Editing a Minibinder Against an MPN Domain-Containing Protein

The target is an MPN domain-containing protein from Parcubacteria group bacterium 21-54-25.

Target sequence: MSEKREVFRRVETDGPCTAIRELTPDEVIGEAKRIIKARFRRGRRIAQPRDAEDYLILTLGDREQEVFSCLYLDQRHRVISCDLMAFGTLAEARVYPREIVKRAILYNASSIIFAHNHPSGVAEPSKDDEALTRRLSDALRLIDVRVLDHFVVGGGETVTFAERGLL

Starting binder sequence: QKSDFDDLSKFSKEVLKKFVLIFLEVEDNPNPDKRQKAKEYLRFLVDRGGKEGKEIGEVIIKLFEILFN

Co-folded model of the target and the binder:
Amino acid sequence: MSEKREVFRRVETDGPCTAIRELTPDEVIGEAKRIIKARFRRGRRIAQPRDAEDYLILTLGDREQEVFSCLYLDQRHRVISCDLMAFGTLAEARVYPREIVKRAILYNASSIIFAHNHPSGVAEPSKDDEALTRRLSDALRLIDVRVLDHFVVGGGETVTFAERGLL
Amino acid sequence: QKSDFDDLSKFSKEVLKKFVLIFLEVEDNPNPDKRQKAKEYLRFLVDRGGKEGKEIGEVIIKLFEILFN
């Protein structure tokens, strides 16, 4: 598209935005997602889990299917890429451990954060989630890639494996 | 437990990563000739690469057991 659809206008560089017309709730949500994605595309440093939480909730929280994502980080914990790896329930989804490992090598990632959503809205890790995370962690350890955490996103809330002692 | 990867020299770590990529690509898009050549290179490395060649081979085997089982 040669021209972006603009929904907000700034009066000043650092000032508040003003909607240029009446917006639907979906348009407001869409703009919030665009802003949060842009913040991550600038190599945002992930110093703590909260640095990724808003992005993950906005990206995964309203999806109707389970999506597994990988946030690849460099040695300075800056975002290299956030890749969506699988769609559907994790029990039926084919999470591709081989593709995850391949991309970790190609990106020269030093660490990775996993995330997936539960469309049910329940942010509780399952036994299948634990088994998958352990399998991926074991594989990535063999190529010196550290799994920092695994976020489960449900209904605007998150639970991490680290918080539950599952890592 | 210390990673087997940590025991390898920098050069051997680069070789390991290249072999991992080759084998993963072969399994994603099977080609009998490419698969056979990859196996021959790994066997040569294990047989002729001394201690580090053996360690690379062992890491590849462990990794593939995890990824394919």

All structures and binding outcomes described here are computed predictions, and none has been measured in an experiment.

1. The starting binder is the first baseline, and the first variant is F5M/L67I. Binder Phe5, in a loop, rests against target Leu142, Ile143 and Asp144. Binder Leu67, in helix 3, touches target Pro97, Arg98 and Val101 and makes a backbone hydrogen bond to Arg135. Predicted affinity is much lower, and the baseline stays. The variant cannot be placed reliably on the target. Isoleucine branches close to the backbone and may fit poorly where leucine did, but either edit could be responsible.

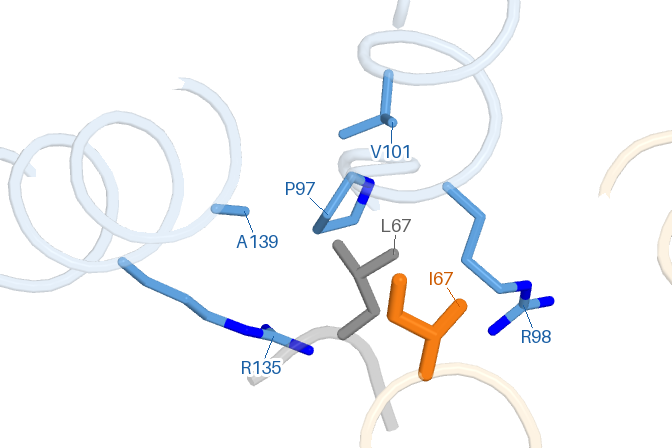
L67I is overlaid on the baseline pose near target Pro97, Arg98, Val101 and Arg135, with the old side chain gray, the new one orange and target residues blue. Throughout, dashed lines are the polar contacts of just the one model drawn; the text follows the consensus of the predictions, so the two can differ.

2. K17P/L24G/L67A changes binder Leu67 along with two helix 1 residues: Lys17, which touches target Ile105, and Leu24, which lies against target Arg98 and Lys102. The combination is expected to reduce affinity greatly and is discarded. No dependable complex emerges. Proline and glycine tend to destabilize helices, and glycine and alanine offer little nonpolar surface, so both fold and interface may suffer.

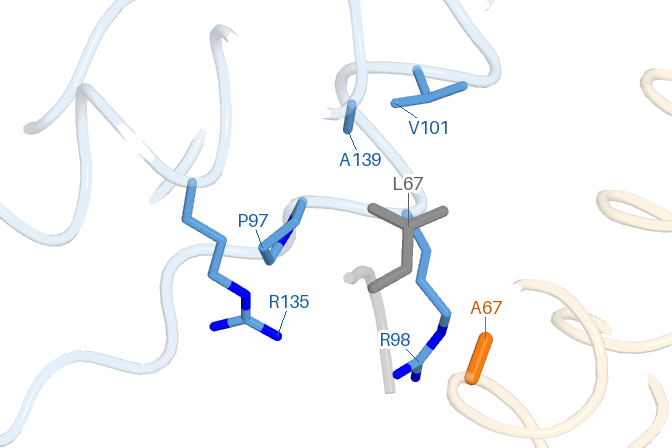
L67A is overlaid on the baseline pose beside target Pro97, Arg98 and Val101.

3. V20I/L24F/D28A lies entirely in helix 1. Binder Val20 touches target Ile105, while Leu24 leans on target Arg98 and Lys102. Binder Asp28 forms salt bridges with that same pair but sits near the target's like-charged Glu99. Predicted affinity is essentially unchanged, so the baseline stands. Ile20 keeps its contact, Phe24 additionally reaches target Val101, and Ala28 has no lasting partner. Added packing may offset the lost salt bridges, or each change may matter little.

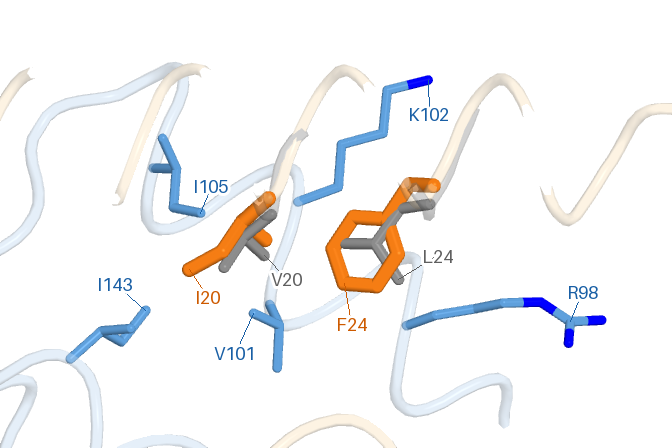
L24F and V20I are shown with target Arg98, Val101, Lys102 and Ile105.

4. F19D/L63M alters binder Phe19, a helix 1 residue with no persistent target contact, and Leu63, which meets target Ala139 and Leu142 from helix 3. This variant is far superior by the score and becomes the baseline. Met63 keeps those partners and extends to target Val101, while Asp19 stays clear of the target. Binder Leu24 also gains Val101, and Leu67 trades target Arg98 for Ala139. The longer, flexible methionine plausibly fills this nonpolar patch better, although an indirect contribution from Asp19 cannot be excluded.

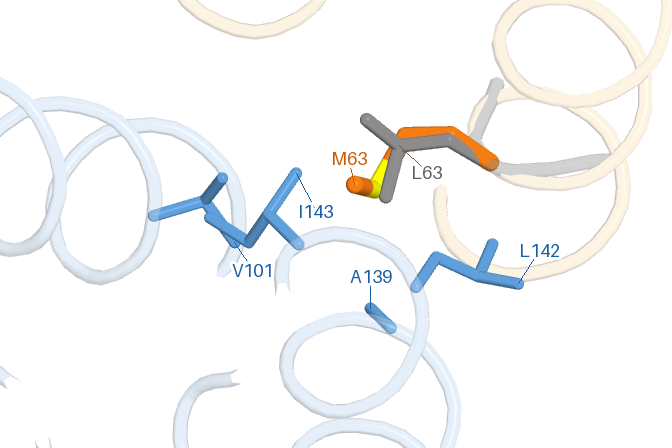
L63M is shown among target Val101, Ala139, Leu142 and Ile143.

5. E27L/F68L replaces binder Glu27 in helix 1 and Phe68 in helix 3, both of which touch target Arg98. Predicted affinity is lower, and neither edit is kept. Leu27 still meets Arg98 and binder Leu67 regains it, but Leu68 loses its hold on the target. An aromatic ring and a nearby negative charge both suit arginine, so removing either could explain the decline.

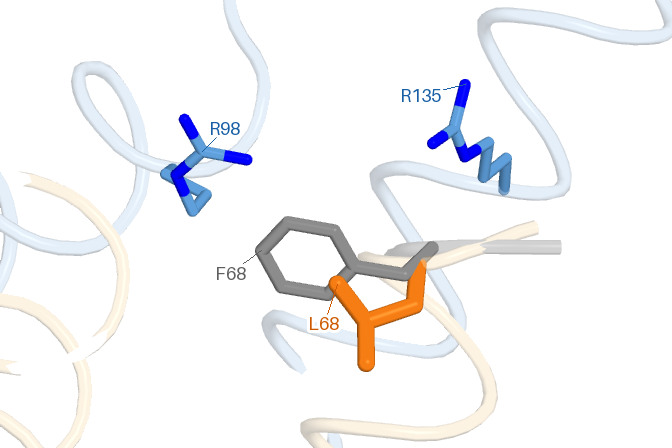
F68L appears with target Arg98 and Arg135.

6. E27T/L67M again edits binder Glu27, the neighbor of target Arg98, together with Leu67, which now touches target Pro97, Val101 and Ala139 and hydrogen-bonds to Arg135. The pair is expected to reduce affinity and is set aside. Thr27 makes no lasting contact, Met67 exchanges Ala139 for Arg98, and binder Asp28 loses both its salt bridge to target Lys102 and its proximity to Glu99. Weaker engagement by this part of helix 1 may be the cost, though Met67 could contribute.

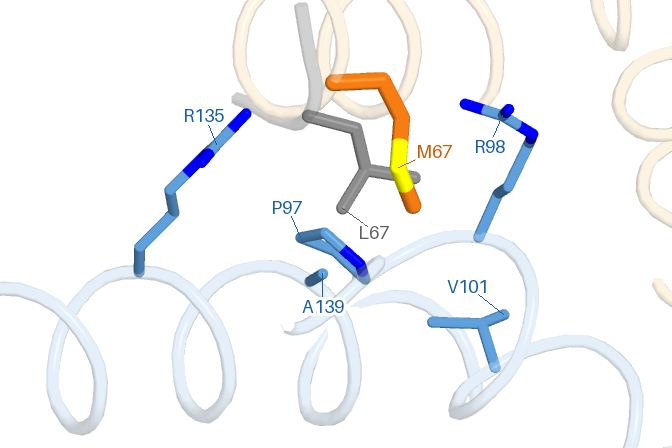
L67M is shown with target Pro97, Arg98, Val101, Arg135 and Ala139.

7. F5N/L24Y/L67E changes three nonpolar binder residues. Phe5 covers target Leu142, Ile143 and Asp144; Leu24 meets target Arg98, Val101 and Lys102; and Leu67 sits against target Pro97, Val101 and Ala139. The variant is far inferior by the score and is dropped. Its position on the target is too uncertain to assign contacts. Placing a charged glutamate against nonpolar residues is probably costly, and the other edits may add to the penalty.

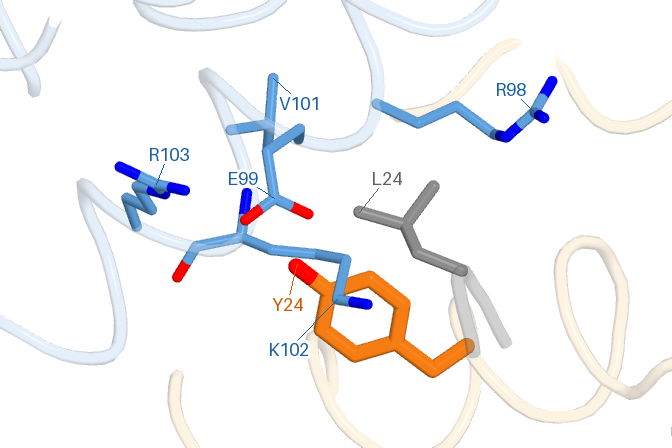
L24Y is overlaid on the baseline pose near target Arg98, Val101 and Lys102.

8. F5N/L67D/F68A edits binder Phe5 and Leu67, with the contacts just described, and Phe68, which rests on target Arg98. Predicted affinity is far lower, leaving the baseline in place. None of the new side chains holds a contact, and the binder shifts. Its Lys13 now pairs with target Asp144 and its Phe64 meets Arg98, but its Ile66 loses target Asp138 and the hydrogen bond to Arg135, and its Leu24 leaves target Val101. The new interactions apparently cannot replace the lost packing.

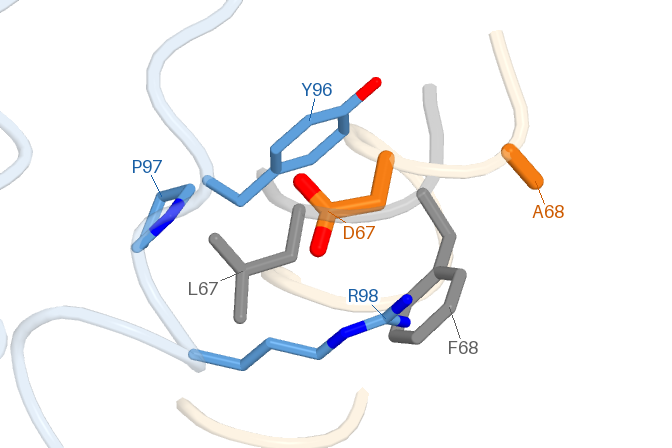
L67D and F68A are shown near target Tyr96, Pro97 and Arg98, with the baseline binder overlaid on the new pose.

9. L24S/F68Y alters binder Leu24, next to target Arg98, Val101 and Lys102, and binder Phe68, also next to Arg98. These edits are expected to reduce affinity sharply and are not adopted. The prediction settles on no trustworthy arrangement. A small, polar serine probably cannot cover the surface that leucine did, although the tyrosine's effect is not separated here.

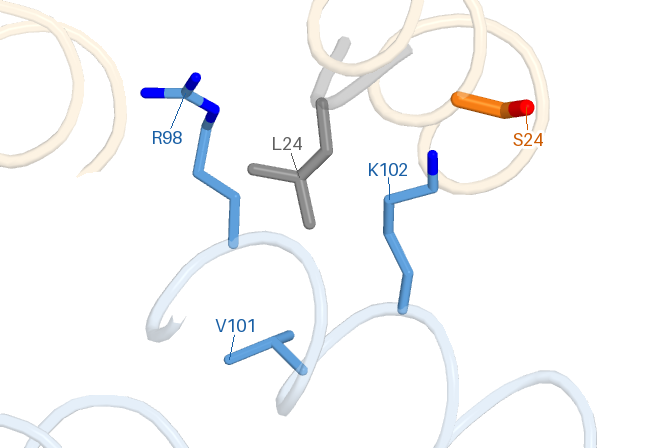
L24S is overlaid on the baseline pose beside target Arg98, Val101 and Lys102.

10. D28N/M63V/F68Y changes binder Asp28, which pairs with target Arg98 and Lys102; Met63, which spans target Val101, Ala139 and Leu142; and Phe68, which touches Arg98. By the score the variant is far inferior, and the baseline holds. Asn28 has only a hydrogen bond to Arg98, and Val63 reaches only Leu142. Tyr68 stays against Arg98 and adds a hydrogen bond. Valine's short reach is a likely cause, perhaps compounded by the lost charge at binder position 28.

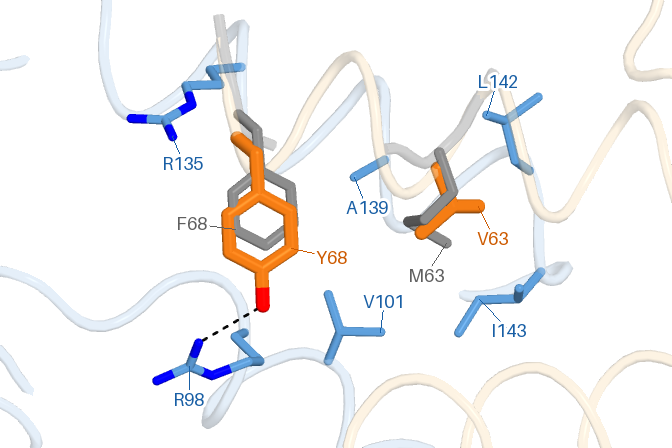
M63V and F68Y appear with target Arg98, Val101, Ala139 and Leu142.

11. F5H/L24D replaces binder Phe5, on target Leu142, Ile143 and Asp144, and binder Leu24, on target Arg98, Val101 and Lys102. Predicted affinity is much lower, so both edits are rejected. No reliable binding geometry is found. Aspartate might seem a match for arginine and lysine, but position 24 probably needs to cover their hydrocarbon stems and Val101. His5 may also contribute to the loss.

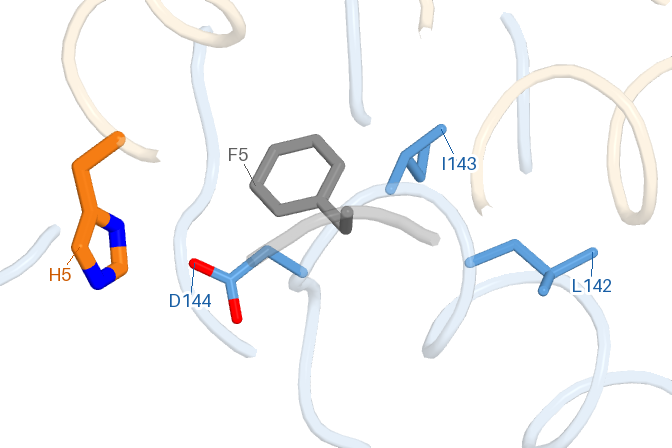
F5H is overlaid on the baseline pose near target Leu142, Ile143 and Asp144.

12. F5Y/E25D/L67M edits binder Phe5, beside target Leu142 through Asp144; Glu25 in helix 1, which forms a salt bridge with target Lys102; and Leu67, beside target Pro97, Val101 and Ala139. Together they are expected to reduce affinity greatly, and the baseline remains. Although each substitution is chemically conservative, the binder has no well-defined placement, so contacts cannot identify the cause.

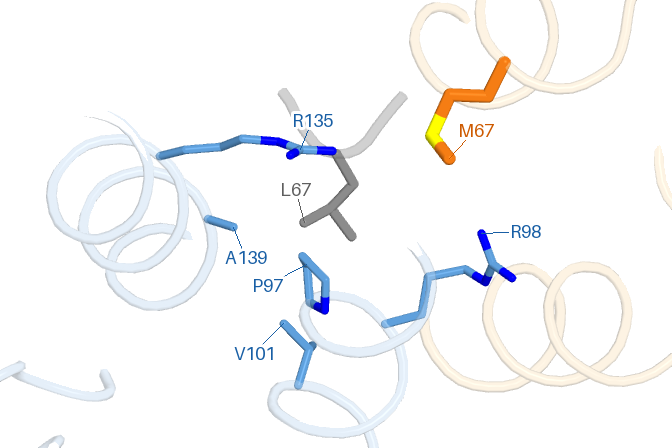
L67M is overlaid on the baseline pose among target Pro97, Arg98, Val101 and Ala139.

13. F5L/D28N changes binder Phe5, which spans target Leu142 through Asp144, and Asp28, the charge partner of target Arg98 and Lys102. The result is inferior by the score and is not carried forward. Leu5 touches only Leu142 and Asn28 has no stable partner, though binder Glu25 gains packing against Lys102 and binder Leu67 against Arg98. Reduced coverage by the loop may matter, as may the missing salt bridges, although variant 3 loses those without a net penalty.

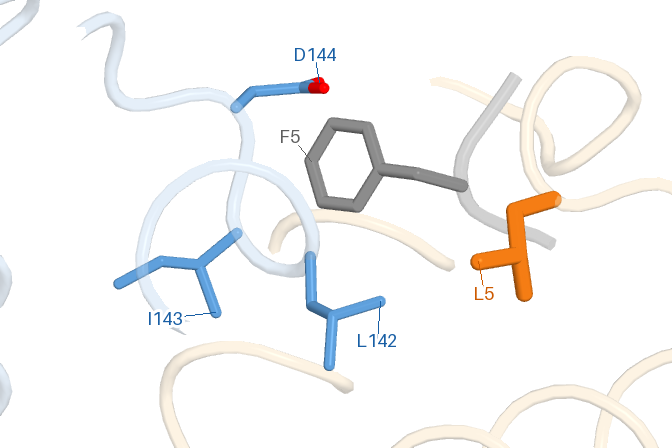
F5L is shown with target Leu142, Ile143 and Asp144.

14. F5M/L21F/R43N edits binder Phe5, still on target Leu142 through Asp144; Leu21 in helix 1, which touches target Lys102 and Leu106; and Arg43 in helix 2, which has no regular target contact. This combination is expected to enhance affinity and becomes the baseline. Met5 touches target Ile143 and Asp144, Phe21 meets target Lys102 and Ile105, and Asn43 remains unengaged. Binder Glu25 adds packing against Lys102 and Ile66 against target Leu142, while Leu67 loses target Val101. The larger ring may cover Ile105 better, but no edit is isolated. Since Met5 is tolerated here, L67I becomes the likelier problem in variant 1, albeit in a different background.

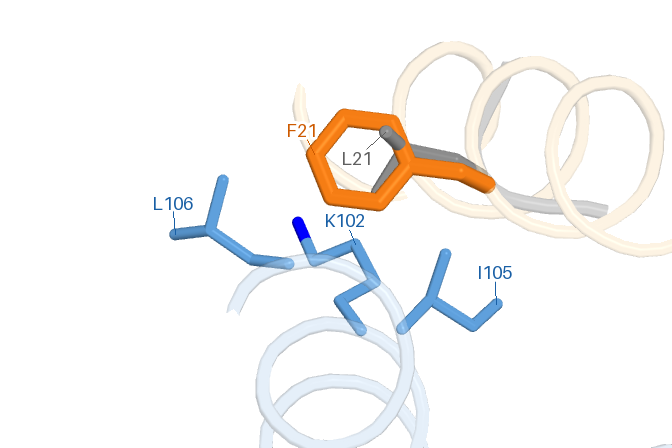
L21F appears with target Lys102, Ile105 and Leu106.

15. D4I/G53Q changes binder Asp4, a loop residue that only grazes target Arg141 and Leu142, and Gly53, a helix 3 residue with no sustained target contact. Predicted affinity is far lower, and the variant is discarded. It has no credible bound position, which the sparse original contacts do not explain. One possibility is that the edits disturb the binder's own loop or helix packing.

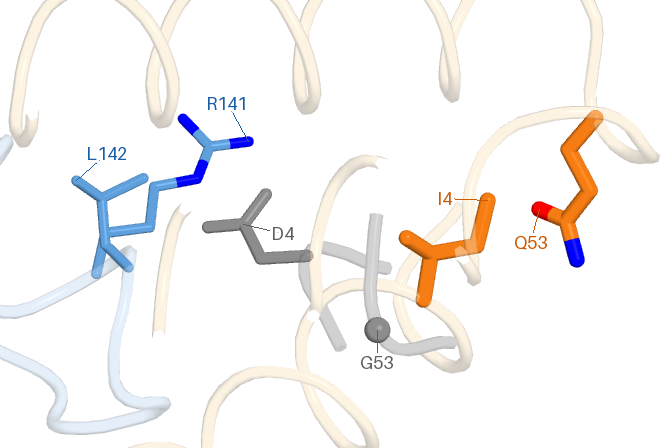
D4I and G53Q are overlaid on the baseline pose, with target Arg141 and Leu142 drawn.

16. K13Q/E25D alters two residues of binder helix 1. Lys13 has no consistent target partner, whereas Glu25 lies against target Lys102 and forms a salt bridge with it. The variant is far inferior by the score, so the baseline is retained. The complex cannot be modelled with confidence. The shorter aspartate might strain the salt bridge, or Lys13 might matter indirectly.

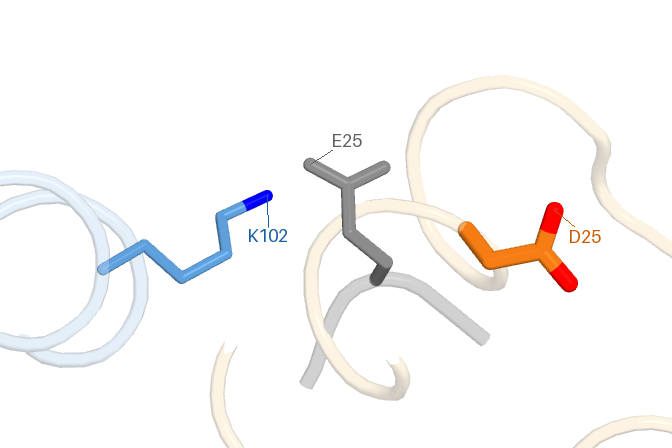
E25D is overlaid on the baseline pose beside target Lys102.

17. D6S/E25D/E40D again shortens binder Glu25, the partner of target Lys102, and also edits loop Asp6 and helix 2 Glu40, neither of which steadily touches the target. Predicted affinity is about the same, and the baseline stays. Asp25 preserves both the packing and the salt bridge, while Ser6 and Asp40 remain unengaged. Aspartate can evidently serve here, which points toward K13Q, alone or in combination, as the difficulty in variant 16.

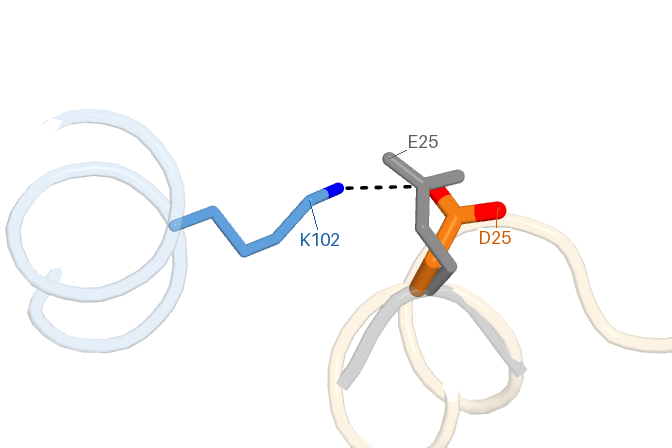
E25D is shown with target Lys102.

The best design overall is variant 14, which carries F5M/F19D/L21F/R43N/L63M relative to the starting binder. Its predicted affinity is much higher than at the start, and its interface is modelled with confidence.

Final binder sequence: QKSDMDDLSKFSKEVLKKDVFIFLEVEDNPNPDKRQKAKEYLNFLVDRGGKEGKEIGEVIIKMFEILFN

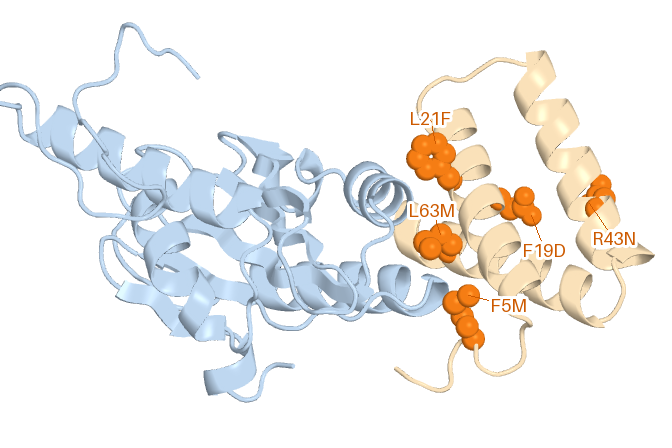
The whole final complex is shown with the target pale blue, the binder pale orange and the side chains that differ from the start as orange spheres.

The predictions favor a binder that covers target Val101, Ile105, Ala139, Leu142 and Ile143 with nonpolar side chains from helices 1 and 3 and the N-terminal loop. In the binder, the favored combination has a long, flexible methionine at 63, phenylalanine at 21, methionine at 5, valine at 20 and a large hydrophobic residue at 24, where leucine serves and phenylalanine appears tolerated. Binder Ile66 and Leu67 add packing and backbone hydrogen bonds to target Arg135.

Around target Arg98 and Lys102, the predictions favor keeping binder Phe68, Glu27 and an acidic residue at 25. Binder Asp28 supplies further salt bridges, though it is dispensable in at least one combination. Because every variant combines edits, these preferences are inferences. The predictions disfavor small or polar residues at binder positions 5, 24 and 67, a short side chain at 63, loss of the ring at 68, and helix-breaking residues in helix 1. They also suggest caution with even conservative replacements of Leu67, and with binder Asp4, Lys13 and Gly53, which may matter despite having little or no contact with the target.